User: How does a binder cover a mostly helical surface where greasy side chains sit among charged arginines? The target is an aminotransferase from Frankiaceae, possibly a single domain of it, and the binder is a nanobody.

Target: MAAFTVDARGRRCPLPIIELARRIGELDLAATLVLWADDPAADLDVPAWCRMRAQELVATRALPTGGTAYLVRRLT

Starting nanobody: QVQLVESGGGLVQAGGSLRLSCAASGFTVSDRIMAWFRRAPGKEREFVAFISGKSGDQFYTDSVKGRFTISRDHAKNTVSLQMNSLRPEDTAVYYCATFDQDEDEWYWGQGTRVTVSA

Modelled complex:
């Protein structure tokens, strides 16, 4: 169950990643957040950020109104 | 009040290196997101790299990963971009920027020009 949602729709790269990096620290280890983003760059940037920071990209889902929901678990 | 002044641009041959510097005043660089953007001729400004204020976490656009390094110097209140293995497609005006979380806005420097010749 996700602890909270970060709505970064309407934000252009790199703002969705900046928000993800800022908000992941609010989670306990193993907890999750959901990031909503609609900049096409996020499709590449979110997985890349997760790999770089050793966090888990658990799932992605298309949002009904456009954009993507990224479920991210804090591992470190 | 917030002021960002870039320096270190110039002409360099492909494969060469340059180090850009951004002197900040009106705030402490470790307190904010600091970033570099660039604008190539005929293109929109694009993100290059950022460094997080608190954690110092870094993130790079794919085209510069492994070649560019963002860093900061707390004593001089500066942010730098070390650019190695430069390519002609890196030719651009490079802008230092900081994100003001309270105003939800970027603040920009005036830019420094980098030209990479074949």
């Amino acid at each position: 169950m996700a602890a909270f949602t970060v709505d970064a729709r309407g934000r252009r790269c790199p703002l969705p990643i900046i928000e993800l990096a800022r908000r992941i620290g609010e989670l306990d280890l193993a907890a999750t957040l959901v990031l909503w983003a609609d900049d096409p760059a996020a499709d590449l940037d979110v997985p890349a950020w997760c790999r770089m920071r050793a966090q888990e990209l658990v799932a992605t889902r298309a949002l009904p109104t456009g954009g993507t929901a990224y479920l991210v678990r804090r591992l470190t | 009040q917030v002021q960002l002044v870039e320096s270190g641009g110039g002409l360099v041959q492909a494969g060469g290196s340059l180090r850009l510097s951004c002197a900040a005043s009106g705030f402490t660089v470790s307190d904010r997101i600091m970033a570099w953007f660039r604008r190539a001729p005929g293109k929109e400004r694009e993100f290059v790299a950022f460094i997080s204020g608190k954690s110092g976490d870094q993130f790079y656009t794919d085209s510069v990963k492994g070649r560019f390094t963002i860093s900061r110097d707390h004593a001089k209140n500066t942010v730098s971009l070390q650019m190695n293995s430069l390519r002609p497609e890196d030719t651009a005006v490079y802008y230092c920027a900081t994100f003001d979380q309270d105003e939800d806005e970027w603040y920009w420097g005036q830019g420094t020009r980098v030209t990479v010749s074949a």

Expert: It has to shield nonpolar surface while leaving charges with water or a partner. Every structure and binding verdict here comes from computation rather than experiment. Residues are numbered sequentially along each chain, not by an antibody scheme.

User: How's predicted binding affected by Gly53→Glu in the binder's CDR2?

Expert: Positively. Glycine has no stable contact, whereas glutamate forms a salt bridge with target Arg22, the likely source of the gain. Although binder Phe47 loses touch with target Cys13, this becomes the running best.

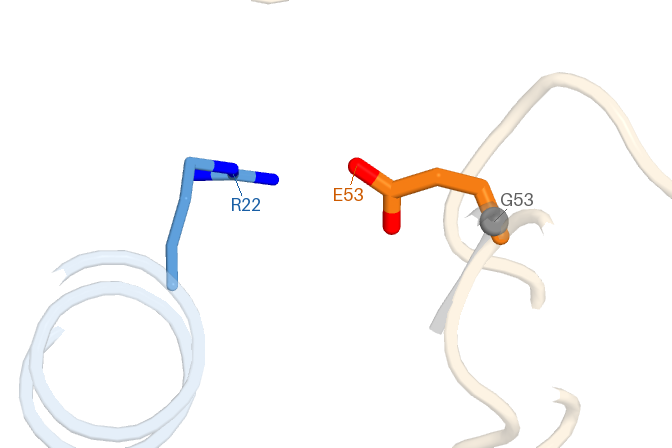
Gly53→Glu beside target Arg22, with the old side chain gray, the new one orange and target residues blue. Only one of the repeated predictions is pictured each time, with dashes for its possible hydrogen bonds; the text goes by what most predictions agree on, which may be fewer bonds.

User: Which direction does the modelled affinity move with Phe59→Leu?

Expert: Sharply downward. This CDR2 ring lies against target Ile17, Asp45, Ala48, Trp49 and Met52. With leucine, no reliable binding arrangement emerges, perhaps because the smaller side chain cannot span that patch. Phe59 stays.

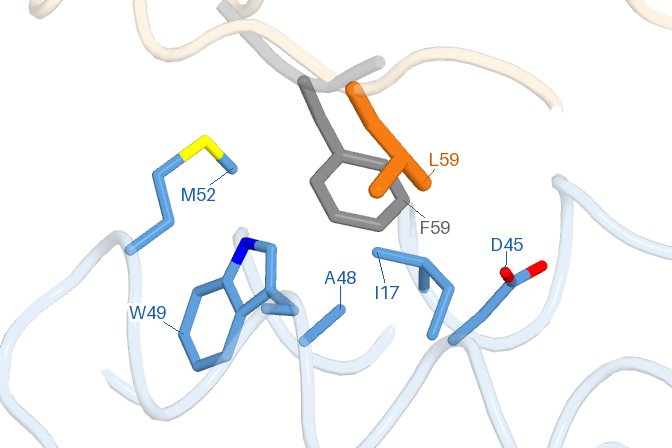
Phe59→Leu with target Ile17, Asp45, Ala48, Trp49 and Met52.

User: Is the nanobody a worse binder after Ser52→Leu than the running best is?

Expert: No, it is predicted to bind far better. Serine at this CDR2 position has no lasting partner, but leucine rests against target Ala21 and Arg22, and binder Phe50 now reaches Ala21 too. Leucine probably extends the nonpolar contact, since even arginine has a hydrocarbon stem. The mutation carries forward.

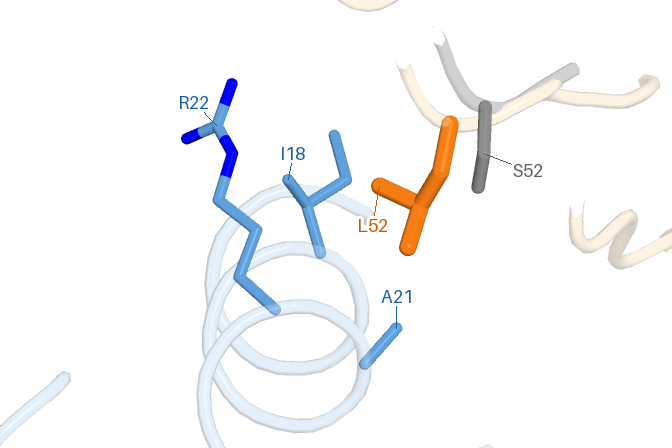
Ser52→Leu with target Ile18, Ala21 and Arg22.

User: Classify the predicted effect of Asp104→Gln on binding as increased, decreased, or unchanged.

Expert: Decreased. The CDR3 aspartate forms a salt bridge with target Arg11, while neutral glutamine offers a hydrogen bond. Losing the charge pairing seems to outweigh a new contact between binder Ile33 and target Arg22, so Asp104 stays.

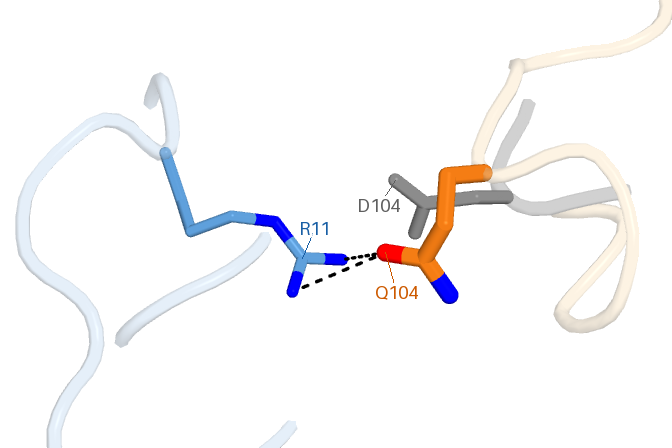
Asp104→Gln beside target Arg11.

User: In what direction, if any, would Ile33→Phe + Phe59→Tyr move binding?

Expert: Downward, by prediction. In CDR1, Phe33 keeps isoleucine's contact with target Ile18 and adds Leu15. Tyr59 keeps the old ring's neighbours and hydrogen-bonds to target Asp45, including its backbone. Binder Phe99 and Gln101 also gain contacts with target Arg11 and Glu19, respectively, but binder Trp106 loses target Ile18. That loss, or the cost of burying a hydroxyl, might explain the result. Neither mutation can be blamed alone, and both are dropped.

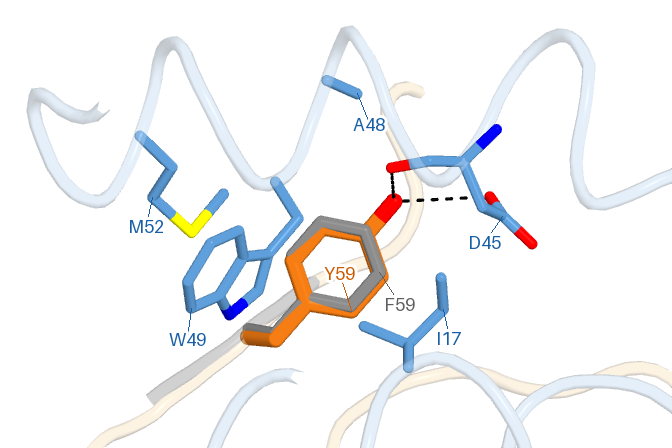
Phe59→Tyr with target Ile17, Asp45, Ala48, Trp49 and Met52.

User: How's computed binding affected by Phe50→Leu + Trp106→Arg?

Expert: Very negatively. Phe50 in CDR2 covers target Pro14, Ile17, Ile18 and Ala21, and Trp106 in CDR3 covers Pro14, Leu15 and Ile18. The variant cannot be placed with confidence. Removing both aromatic side chains and bringing a charge to this nonpolar surface plausibly undermines the interface, though this round cannot separate the effects. Neither is kept.

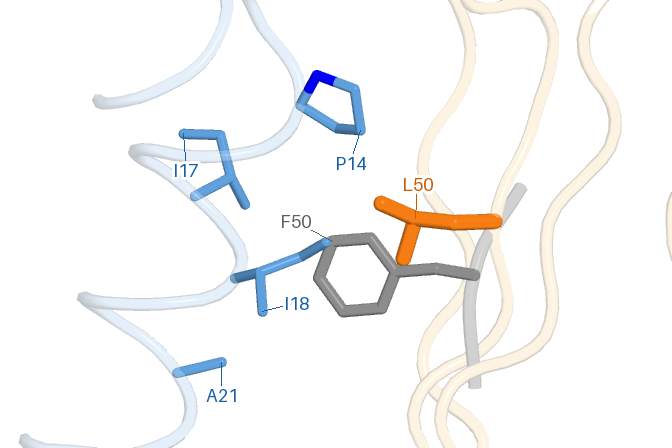
Phe50→Leu with target Pro14, Ile17, Ile18 and Ala21.

User: Which way does the predicted affinity move with Trp106→Phe?

Expert: Steeply downward. Phenylalanine still meets target Pro14 and Leu15 but misses Ile18, and a new contact between binder Ile33 and target Arg22 does not compensate. Tryptophan's larger ring system appears to matter, and it stays.

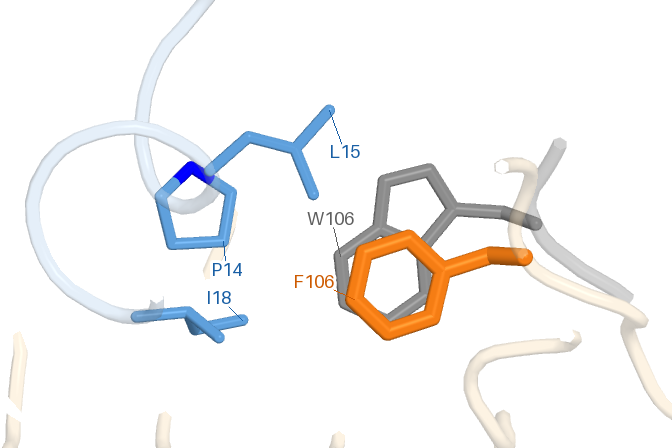
Trp106→Phe with target Pro14, Leu15 and Ile18.

User: With binder Leu52 now in place, does Phe59→Leu give a worse binder than the running best?

Expert: Yes, it is expected to bind far worse. Replacing the ring that spans target Ile17 and the helix around Trp49 again leaves no trustworthy model of the complex. Leu52 apparently cannot make up for it, so Phe59 remains.

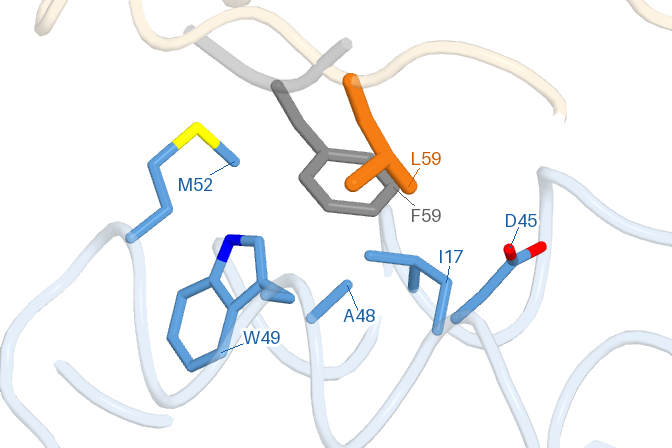
Phe59→Leu among target Ile17, Asp45, Ala48, Trp49 and Met52.

User: Is modelled binding increased, decreased, or unchanged by Ile33→Val + Phe99→His?

Expert: Increased. Valine touches target Ile18 as isoleucine does, and histidine in CDR3 retains phenylalanine's contact with target Leu15. Binder Gln101 newly leans on target Arg22. Smaller side chains may let the loops settle, but such similar contacts do not really explain the gain or show which mutation supplies it. Both join the running best.

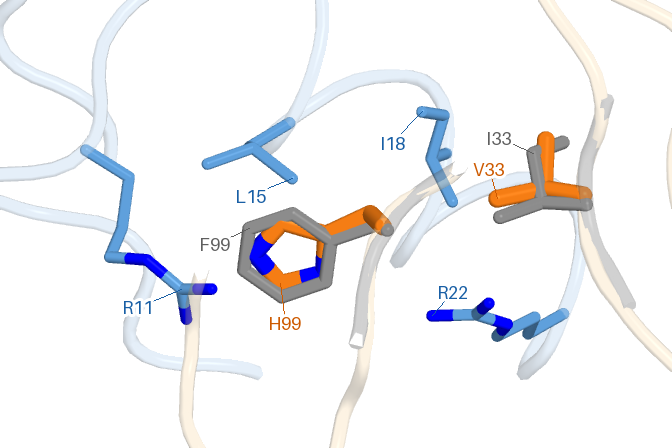
Ile33→Val + Phe99→His with target Arg11, Leu15, Ile18 and Arg22.

User: In what direction, if any, would Phe50→Ala move predicted binding?

Expert: Far downward. Alanine holds none of the ring's contacts with target Pro14, Ile17, Ile18 and Ala21. Binder Phe37 also loses target Pro14, and binder Phe59 trades target Asp45 and Ala48 for Ile18, while binder Phe47 regains target Cys13. This suggests that Phe50 helps seat the surrounding interface, and it is retained.

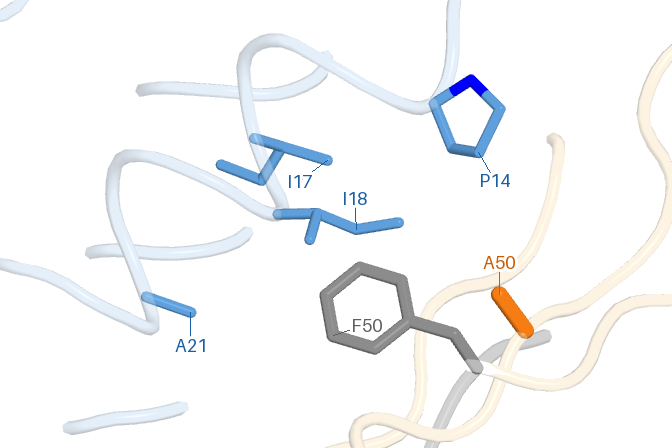
Phe50→Ala with target Pro14, Ile17, Ile18 and Ala21.

User: How's binding affected by Glu53→Gly?

Expert: Negatively, in the prediction. Returning to glycine removes the salt bridge with target Arg22. That pairing seems useful even with binder Leu52 and Gln101 against the same arginine, so Glu53 stays.

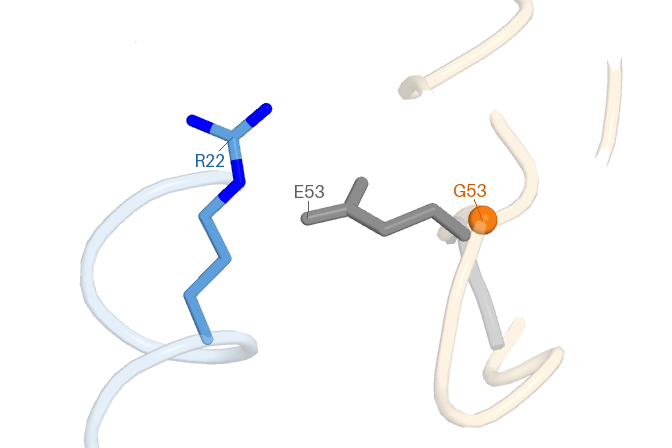
Glu53→Gly beside target Arg22.

User: Which direction does the computed affinity move with Val33→Ala + Asp57→Lys?

Expert: Strongly downward. In the running best, Val33 touches target Ile18, and Asp57 in CDR2 lies against target Arg53 and forms a salt bridge with it. The variant has no dependable placement. Lysine could repel the arginine and alanine could leave a gap, but their shares are unknown. Both are discarded.

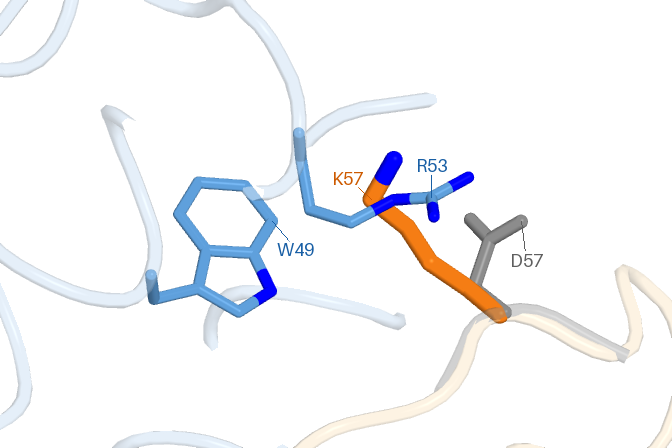
Asp57→Lys, laid onto the earlier design's pose, with target Trp49 and Arg53.

User: Is the nanobody a worse binder after Leu52→Asp + Gln58→Val than the running best is?

Expert: Yes, its predicted binding is much worse. Leucine sits against target Ala21 and Arg22, whereas aspartate only grazes Arg22 despite their opposite charges. Binder position 58, also in CDR2, merely brushes target Met52 and Arg53 with either side chain. Losing leucine is thus the likelier cause, though it is not isolated here. Neither mutation is kept.

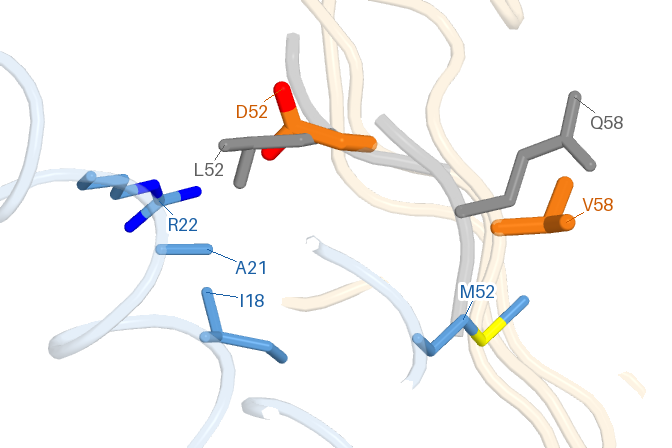
Leu52→Asp + Gln58→Val with target Ile18, Ala21, Arg22 and Met52.

User: Classify the expected effect of Glu53→Thr + Gln101→Ser on binding.

Expert: Decreased. Glu53's salt bridge and the contact from Gln101 in CDR3 both involve target Arg22, and neither shorter replacement engages the target steadily. The pair probably loosens the hold on that arginine, and the running best stands.

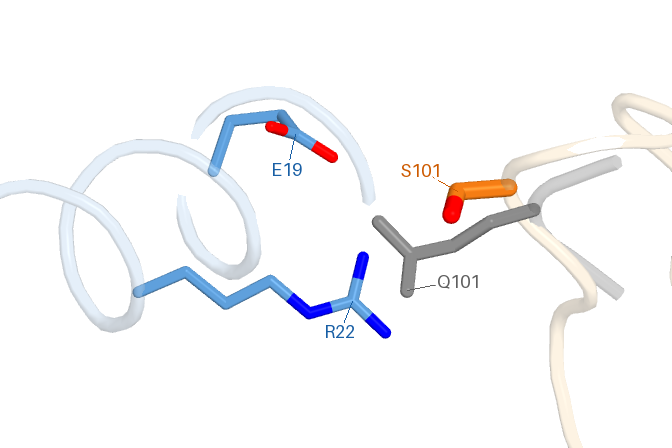
Gln101→Ser with target Glu19 and Arg22.

User: In what direction, if any, would Trp106→Ile move modelled binding?

Expert: A long way down. Tryptophan spreads across target Pro14, Leu15 and Ile18, while isoleucine only skims Leu15. Being nonpolar is apparently not enough here without the breadth to cover that patch. Trp106 is kept.

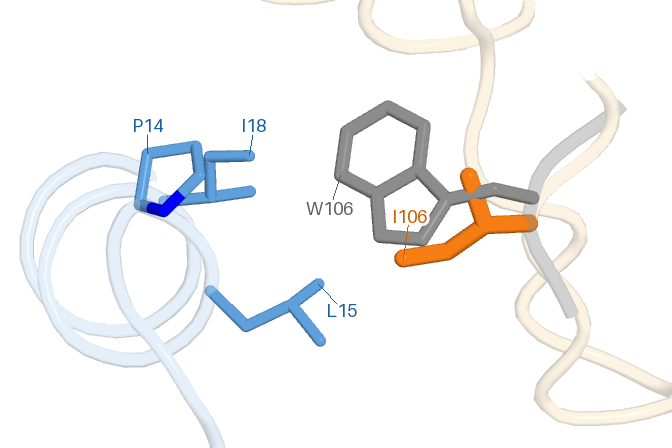
Trp106→Ile with target Pro14, Leu15 and Ile18.

User: How's predicted binding affected by Gln101→Glu?

Expert: It isn't, really. Like glutamine, glutamate rests on target Arg22. It adds salt bridges with target Arg11 and Arg22, but it also sits near the target's negative Glu19. Attraction and repulsion may roughly cancel. Gln101 stays.

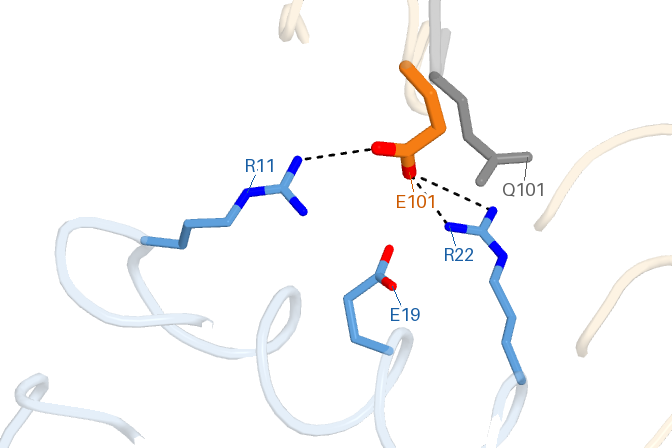
Gln101→Glu with target Arg11, Glu19 and Arg22.

User: Which design ranks highest overall?

Expert: The one carrying Ile33→Val + Ser52→Leu + Gly53→Glu + Phe99→His. It is predicted to bind far better than the starting nanobody, and its interface is modelled with confidence.

Final nanobody: QVQLVESGGGLVQAGGSLRLSCAASGFTVSDRVMAWFRRAPGKEREFVAFILEKSGDQFYTDSVKGRFTISRDHAKNTVSLQMNSLRPEDTAVYYCATHDQDEDEWYWGQGTRVTVSA

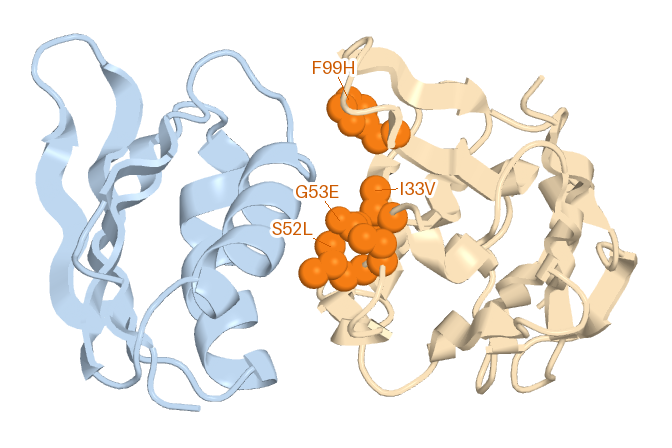
The whole final complex, with the target pale blue, the binder pale orange and the side chains that differ from the start as orange spheres.

User: What does this target want from a binder?

Expert: The predictions favor an aromatic core bordered by acidic side chains. Binder Phe50 and Trp106 together cover target Pro14, Leu15, Ile17, Ile18 and Ala21, while binder Phe59 spans target Ile17 and the helix around Trp49. Leucine at binder position 52 extends that cover across target Ala21 and Arg22. In the framework, Phe37 and Phe47 touch target Pro14, and Tyr60 and Lys65 touch target Met52, though no round tests their importance.

Around the core, the models favor binder Glu53 facing target Arg22 and binder Asp104 facing target Arg11. Binder Asp57 pairs with target Arg53 and probably helps too, but it is changed only alongside another mutation. Binder Val33 and His99 are favored as a pair, with their separate contributions unknown.

The predictions argue against shrinking the aromatic side chains at binder positions 50, 59 and 106, or giving up the salt bridges at 53 and 104. Less directly, the paired mutations warn against a positive charge at 57 or 106 and an aspartate at 52. An extra acid is no automatic gain either: at binder position 101, close to target Glu19, it brings no predicted benefit.